# A nanobody interface on a DUF4864 protein

The target was a DUF4864 domain-containing protein from Rhodobacterales, possibly a single domain of it. Its site combined helices, strands and short loops, with hydrophobic side chains lying among charged ones. The structures and outcomes described here are computed predictions, not laboratory measurements.

Target sequence: MWKIITLIVFTFCAAQAGASNNDEIKKTIENQIAAFKLNDFETAFSFATPFLKEKFGSAENFGQMVRNGYPMVWRPAKVIFLQSERYQHGHAQVVQIVDKNGKSHYLRYYMMEFDGSWHIGGVEFLRASDFSV

Starting nanobody sequence: QVQLVESGGGLVQAGGSLRLSCAASESVRNSNLMGWFRQAPGPEREFVATINRSSRSIYYRNSVKGRFTISRDNAKNTVYLQMNNMKPEDTAVYYCAAVADPDKDQWNLTLYWGQGTQVTVSS

A model of the two together, with the target as the first chain:
């Protein structure tokens, strides 16, 4: 029994070396949220694309935008990854964030690859119409 | 109307050079960031280089550092990519991109893309 598990692990280890985009995308989002929980806005901002870094100019400006406009991302109670899909320039990952009051927020993370690493290029709230069509 | 028009693609031998240009319409003249992406056969468009309006913030994909140089001419509203010592793995469609979303209260960004220009590096 353990010999079969070892063979499966060995095979899957070779497959894992081929890179899982979905796993890396989720890891990036999780790492940024972990940085928000520590108020480490420098680390949180490091996951942004160069485009977002230019837009906000500093980690402090970015952190202020997140705290003011996206408090459920700054202090989530629960993070649930939903569907992802190819987007013209990368991937769009839908994330359900449950806030401290138990309210769910649905966000689309636009992900872009830079130098083998996935970065967050934008985050938008999903409207009710995006779910009822 | 936002328009980005790439030019300068073509066939080049390995070790050779090409220069890409991207002419941007007036609606993106004040773009704070422009850049180049490329897509080889495969699902993902990959980052190549970015340059901000002042040319003081320049960022390269590691595999092109020392070989490629991004520059811009704000008077001509044009961004360039000088590609030297080209390799077969540089073969791709190259896309110009520009930012045109100034709203700093939003955690989103609108990127505008050109139509692409084919670059083929023969061995």
């Amino acid at each position: 029994m353990w010999k079969i598990i070892t063979l499966i692990v060995f095979t899957f280890c070779a497959a894992q070396a081929g890179a899982s985009n979905n796993d890396e995308i989720k890891k990036t989002i999780e790492n940024q949220i972990a940085a928000f929980k520590l108020n480490d806005f420098e680390t949180a901002f490091s996951f942004a694309t160069p485009f977002l870094k230019e837009k906000f100019g500093s980690a402090e400006n970015f952190g202020q935008m997140v705290r003011n406009g996206y408090p459920m991302v700054w202090r989530p109670a629960k993070v649930i990854f939903l569907q992802s899909e190819r987007y013209q320039h990368g991937h769009a990952q839908v994330v359900q964030i449950v806030d401290k009051n138990g309210k769910s927020h649905y966000l689309r993370y636009y992900m872009m690859e830079f130098d083998g690493s996935w970065h967050i290029g934008g985050v938008e709230f999903l409207r009710a119409s995006d779910f009822s069509v | 109307q936002v328009q980005l028009v790439e030019s300068g693609g073509g066939l080049v031998q390995a070790g050779g050079s090409l220069r890409l240009s991207c002419a941007a319409s007036e609606s993106v003249r004040n773009s704070n960031l422009m850049g180049w992406f490329r897509q080889a056969p495969g699902p993902e468009r990959e980052f190549v280089a970015t340059i901000n309006r002042s040319s003081r913030s320049i960022y390269y994909r590691n595999s092109v550092k020392g070989r490629f140089t991004i520059s811009r001419d704000n008077a001509k509203n044009t961004v360039y990519l000088q590609m030297n010592n080209m390799k077969p793995e540089d073969t791709a469609v190259y896309y110009c991109a520009a930012v045109a979303d100034p709203d700093k209260d939003q955690w989103n960004l609108t990127l505008y893309w050109g139509q692409g220009t084919q670059v083929t590096v023969s061995s």

Residues are numbered sequentially along each chain, not by an antibody convention. Each variant was built on the running best, initially the starting nanobody, and compared with it.

## The loops facing target P50, E54 and K55

The first variant combined N to V at position 52 with D to Y at position 105. Binder N52, in CDR2, had rested against target E54, while D105, in CDR3, only grazed target M65. Introduced together, the swaps were a large setback for predicted binding. No reliable pose emerged, so neither could be singled out, although valine would have removed a polar partner from beside E54.

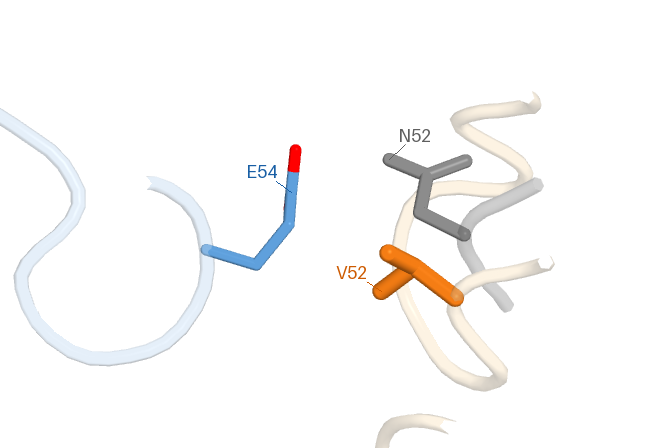
N to V at position 52 beside target E54, with the old side chain gray, the new one orange and target residues blue. The close-ups each come from a single predicted structure, whose polar contacts are dashed; the text goes by what most predictions agree on, which may be fewer bonds.

The swap S to I at position 31 altered a CDR1 residue with no lasting target contact. There was reason to expect binding to be neither stronger nor weaker. Isoleucine found no steady partner either, which probably explains the indifference. Elsewhere, binder N32 gained a hydrogen bond to target E54, and binder R45 met target Q88.

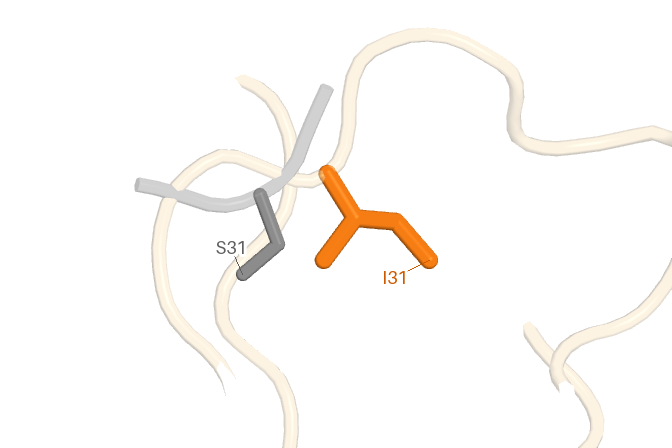
S to I at position 31, with no target residue near enough to draw.

Next came D to S at position 103, where the CDR3 backbone had hydrogen-bonded to target K55. This produced no net change in predicted binding. Serine kept the bond, suggesting that this main-chain contact did not need an acidic side chain.

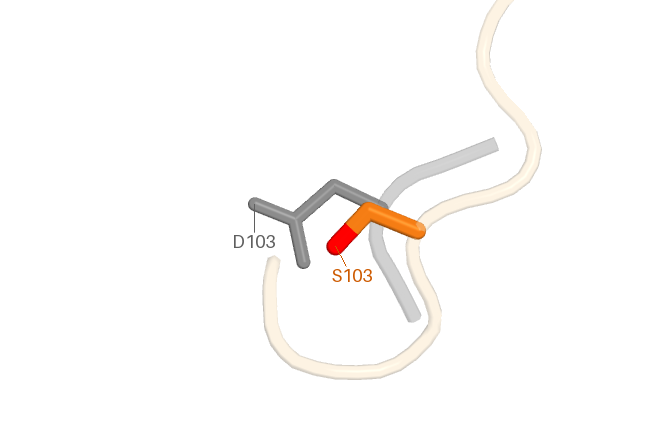
D to S at position 103, with no target residue close enough to be shown.

Another variant paired N to S at position 32 with Y to R at position 59. Binder N32 had brushed target E54, and Y59 had lain against target P50. The computed effect on binding was negligible. Both replacements kept those contacts, though binder E44 lost its hydrogen bond to target H91. The long arginine chain could apparently cover P50 in place of a ring.

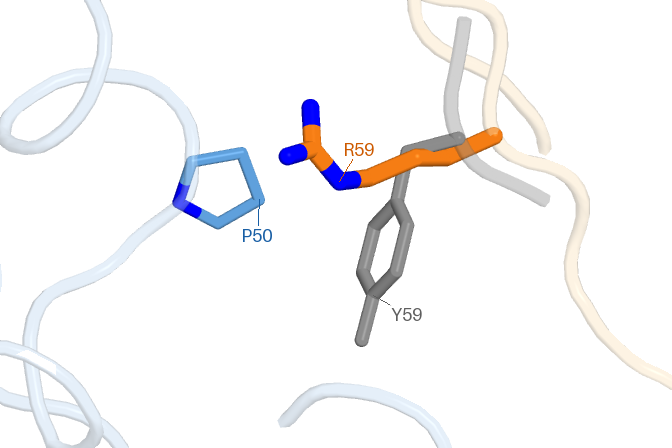
Y to R at position 59, next to target P50.

## The hydrophobic surfaces and their rim

In CDR3, W to D at position 107 was combined with N to Y at position 108. Binder W107 had filled a pocket lined by target Q32, F36, F62, M65, V66, Y70, V73 and V123, with its backbone bonded to Y70 and V123. The backbone of binder N108 had bonded to target K55. This pair hurt predicted binding severely, and no dependable pose remained. A small, charged aspartate would suit that greasy pocket poorly, but the bulky tyrosine may also have contributed.

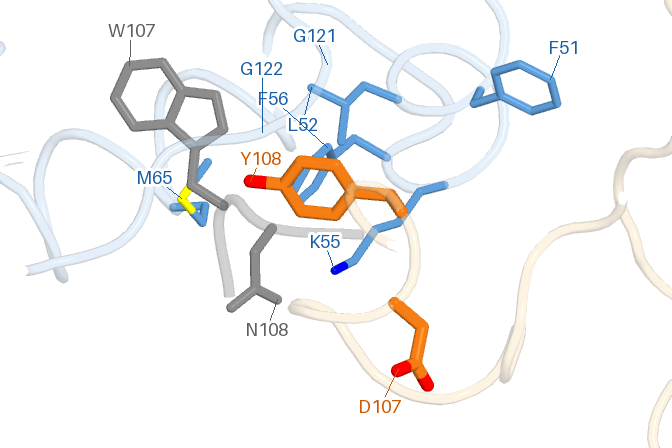
W to D at position 107 and N to Y at position 108, laid onto the earlier design's pose near target F51, L52, K55, F56 and M65.

The following variant carried N to H at position 52 and Y to H at position 59, where the old residues had touched target E54 and P50, respectively. These swaps were a major setback for modelled binding, leaving the pose uncertain. Since position 59 had accepted arginine, suspicion fell on 52, though the pairing prevented a firm assignment.

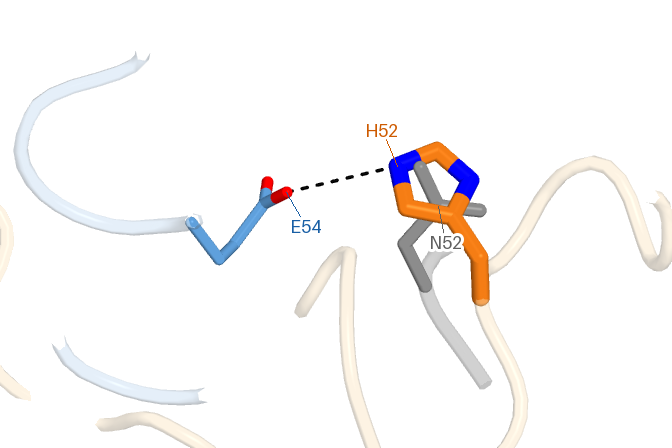
N to H at position 52, beside target E54.

D to N at position 103 was then joined with L to F at position 111. Binder D103 had made its backbone bond to target K55, and L111 had sat against target F51 and M112. There was reason to expect stronger binding, and this variant became the running best. Both new residues kept the same partners, and binder R45 gained contact with target Q88. An aromatic ring plausibly covered F51 more fully than leucine, but neither swap was tested alone.

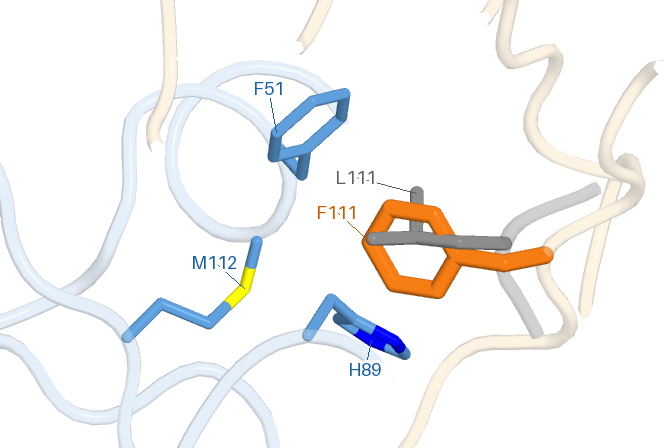
L to F at position 111, among target F51, H89 and M112.

The single swap N to R at position 52 again replaced the residue resting on target E54. Introduced into the running best, it produced a loss in predicted binding. Yet arginine formed a salt bridge with E54 and a hydrogen bond to its backbone. The contacts did not explain the loss; perhaps the position favored a compact polar residue over a complementary charge.

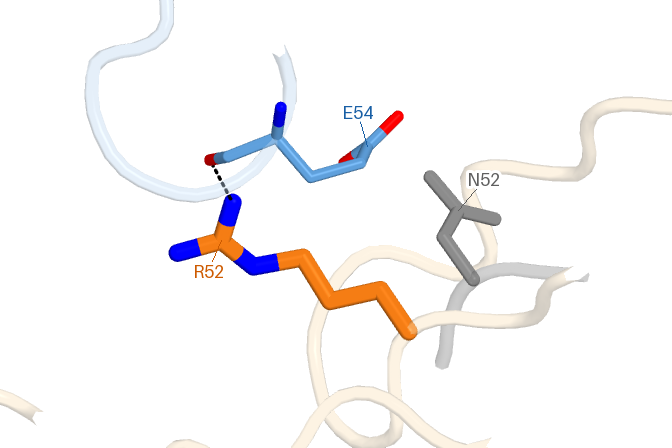
N to R at position 52, with target E54.

Q to N at position 106 accompanied W to F at position 107. The backbone of binder Q106 had bonded to target K55, and W107 had occupied the pocket. Computed binding decreased. N106 added a side-chain hydrogen bond to K55. F107 kept the backbone bonds and reached target L52, I120 and G122, but lost Q32, F36 and V73. The smaller ring may have filled the pocket less well, although the swap at 106 could have shared responsibility.

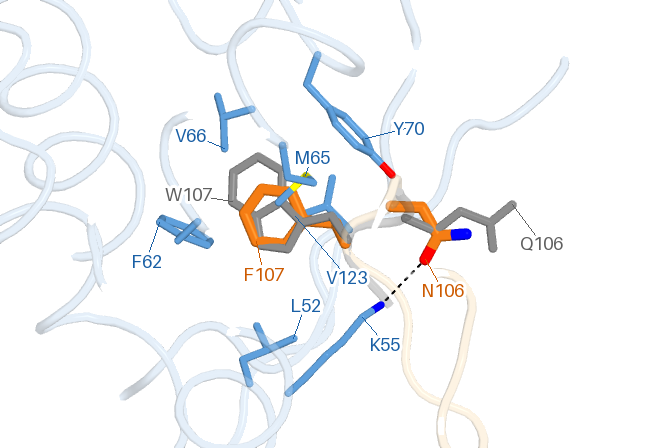
W to F at position 107 and Q to N at position 106, with target L52, K55, F62, M65, V66, Y70 and V123.

The next pair was N to L at position 32 and F to L at position 111. Binder N32 had skimmed target E54, while F111 had contacted target F51 and M112. Together, the swaps hurt predicted binding. The partners were unchanged, so the contacts offered no explanation. The result fitted a preference for phenylalanine at 111, but leucine beside the charged E54 might also have been costly.

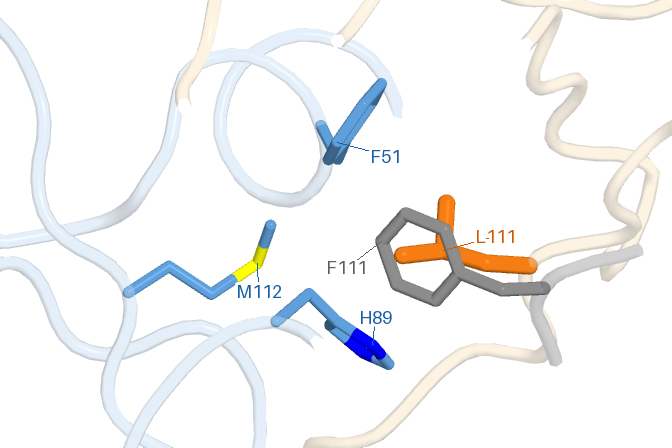
F to L at position 111, near target F51, H89 and M112.

## The pocket entrance and the CDR2 edge

Q to L at position 106 changed a side chain whose backbone bonded to target K55. Introduced into this binder, it was predicted to be neutral for binding. Leucine preserved the bond and added no contact, so hydrophobicity alone seemed to offer little here.

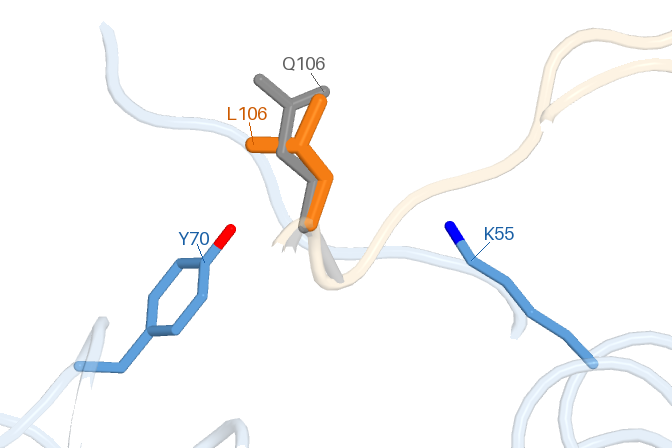
Q to L at position 106, near target K55 and Y70.

Y to P at position 59 replaced a ring that touched target P50 and F114 in the running best. Binding was expected to stay about the same. Proline retained P50 but lost F114, and binder N52 no longer rested on target E54. Those contacts were apparently dispensable in this setting.

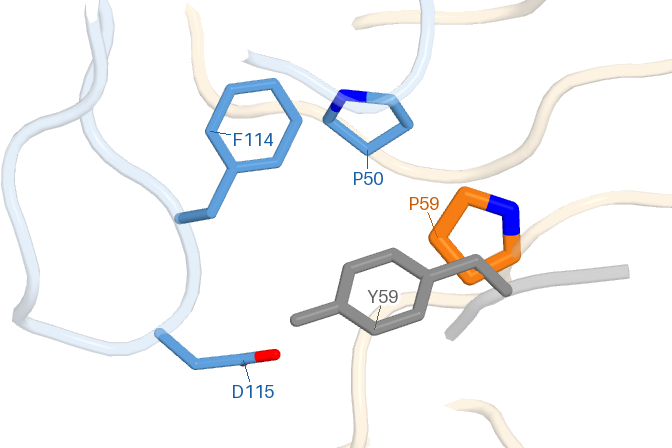
Y to P at position 59, with target P50, F114 and D115.

N to M at position 52 was combined with W to Y at position 107, replacing the neighbor of target E54 and the pocket residue. The pair produced a loss in modelled binding. M52 still touched E54. Y107 kept the backbone bonds, hydrogen-bonded to target Q32 and reached L52 and I120, but lost F36 and V73. Phenylalanine had lost those too, suggesting that tryptophan fitted more completely, though methionine may also have contributed.

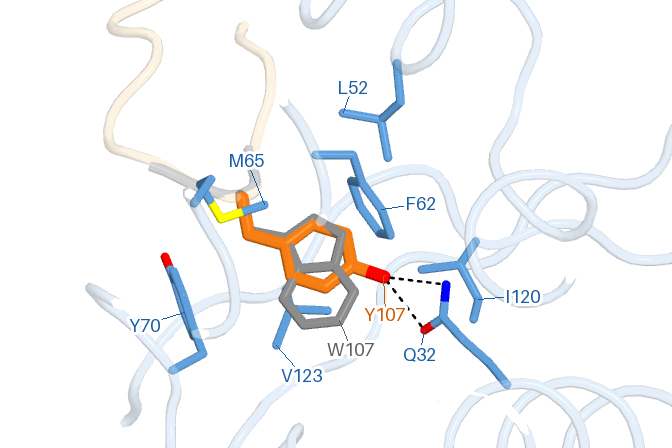
W to Y at position 107, surrounded by target Q32, L52, F62, M65, Y70, I120 and V123.

Q to P at position 106 again altered the residue whose backbone met target K55. Predicted binding increased, and the variant became the running best. Proline kept that bond and settled against target M65 and Y70. Binder F37 gained contact with target H89, and binder R45 formed a main-chain bond with target Q88. Meanwhile, binder N103 lost its bond to K55, and D105 approached the like-charged target E124. Because leucine had been neutral, proline's ring and restricted backbone probably mattered, perhaps by shaping the loop beside W107.

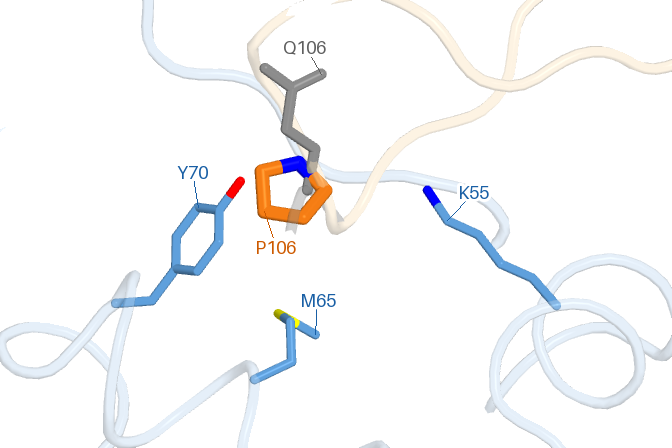
Q to P at position 106, with target K55, M65 and Y70.

D to N at position 105 was paired with F to L at position 111. Binder D105 had lain against target E124, and F111 now touched target F51 and H89. These swaps hurt predicted binding greatly. N105 bonded to target Y70 and, through its backbone, to K55, while L111 exchanged H89 for M112. The binder's N32–E54 bond, F37–H89 contact and R45–Q88 main-chain bond to the target all disappeared. Relieving the apparent charge repulsion did not compensate. Both variants restoring leucine at 111 had fared worse, implicating that swap without isolating it.

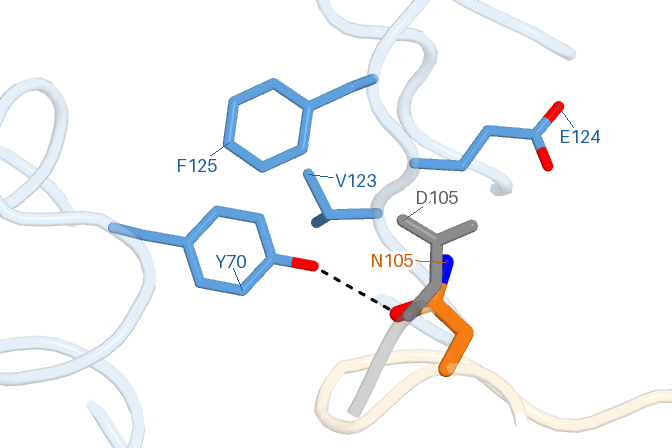
D to N at position 105, near target Y70, V123, E124 and F125.

## What the target favored

The overall best carried D to N at position 103, Q to P at position 106 and L to F at position 111. It was predicted to bind far better than the starting nanobody, with a confidently modelled interface.

Final sequence: QVQLVESGGGLVQAGGSLRLSCAASESVRNSNLMGWFRQAPGPEREFVATINRSSRSIYYRNSVKGRFTISRDNAKNTVYLQMNNMKPEDTAVYYCAAVADPNKDPWNLTFYWGQGTQVTVSS

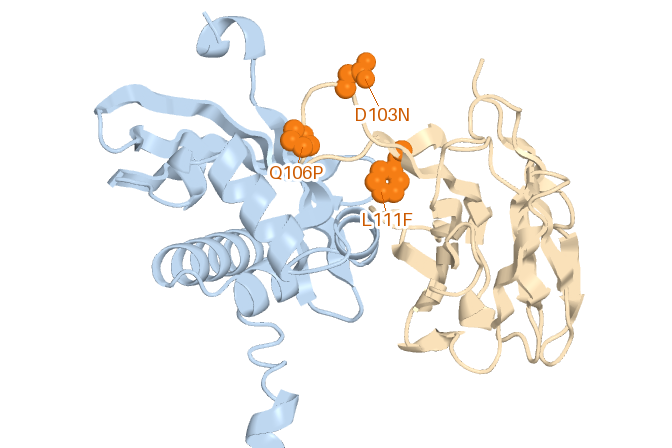
The whole final complex, with the target pale blue, the binder pale orange and side chains that differ from the start as orange spheres.

The predictions favored tryptophan at binder position 107, filling the target's pocket from F36 and V73 to M65 and Y70, with proline beside it at 106. They also favored hydrophobic cover for target F51, which binder L33, F37, F47, V99, L109 and F111 supplied. Phenylalanine appeared preferable to leucine at 111, although that evidence came from paired swaps. Asparagine was the best-supported choice at 52, facing target E54, while binder positions 31, 59 and 103 tolerated the unlike side chains seen in neutral variants.

The results argued against smaller or charged residues at 107, against larger or nonpolar ones at 52, and against judging a swap by charge pairing alone. Variants that added a salt bridge or removed a like-charge contact still lost predicted binding.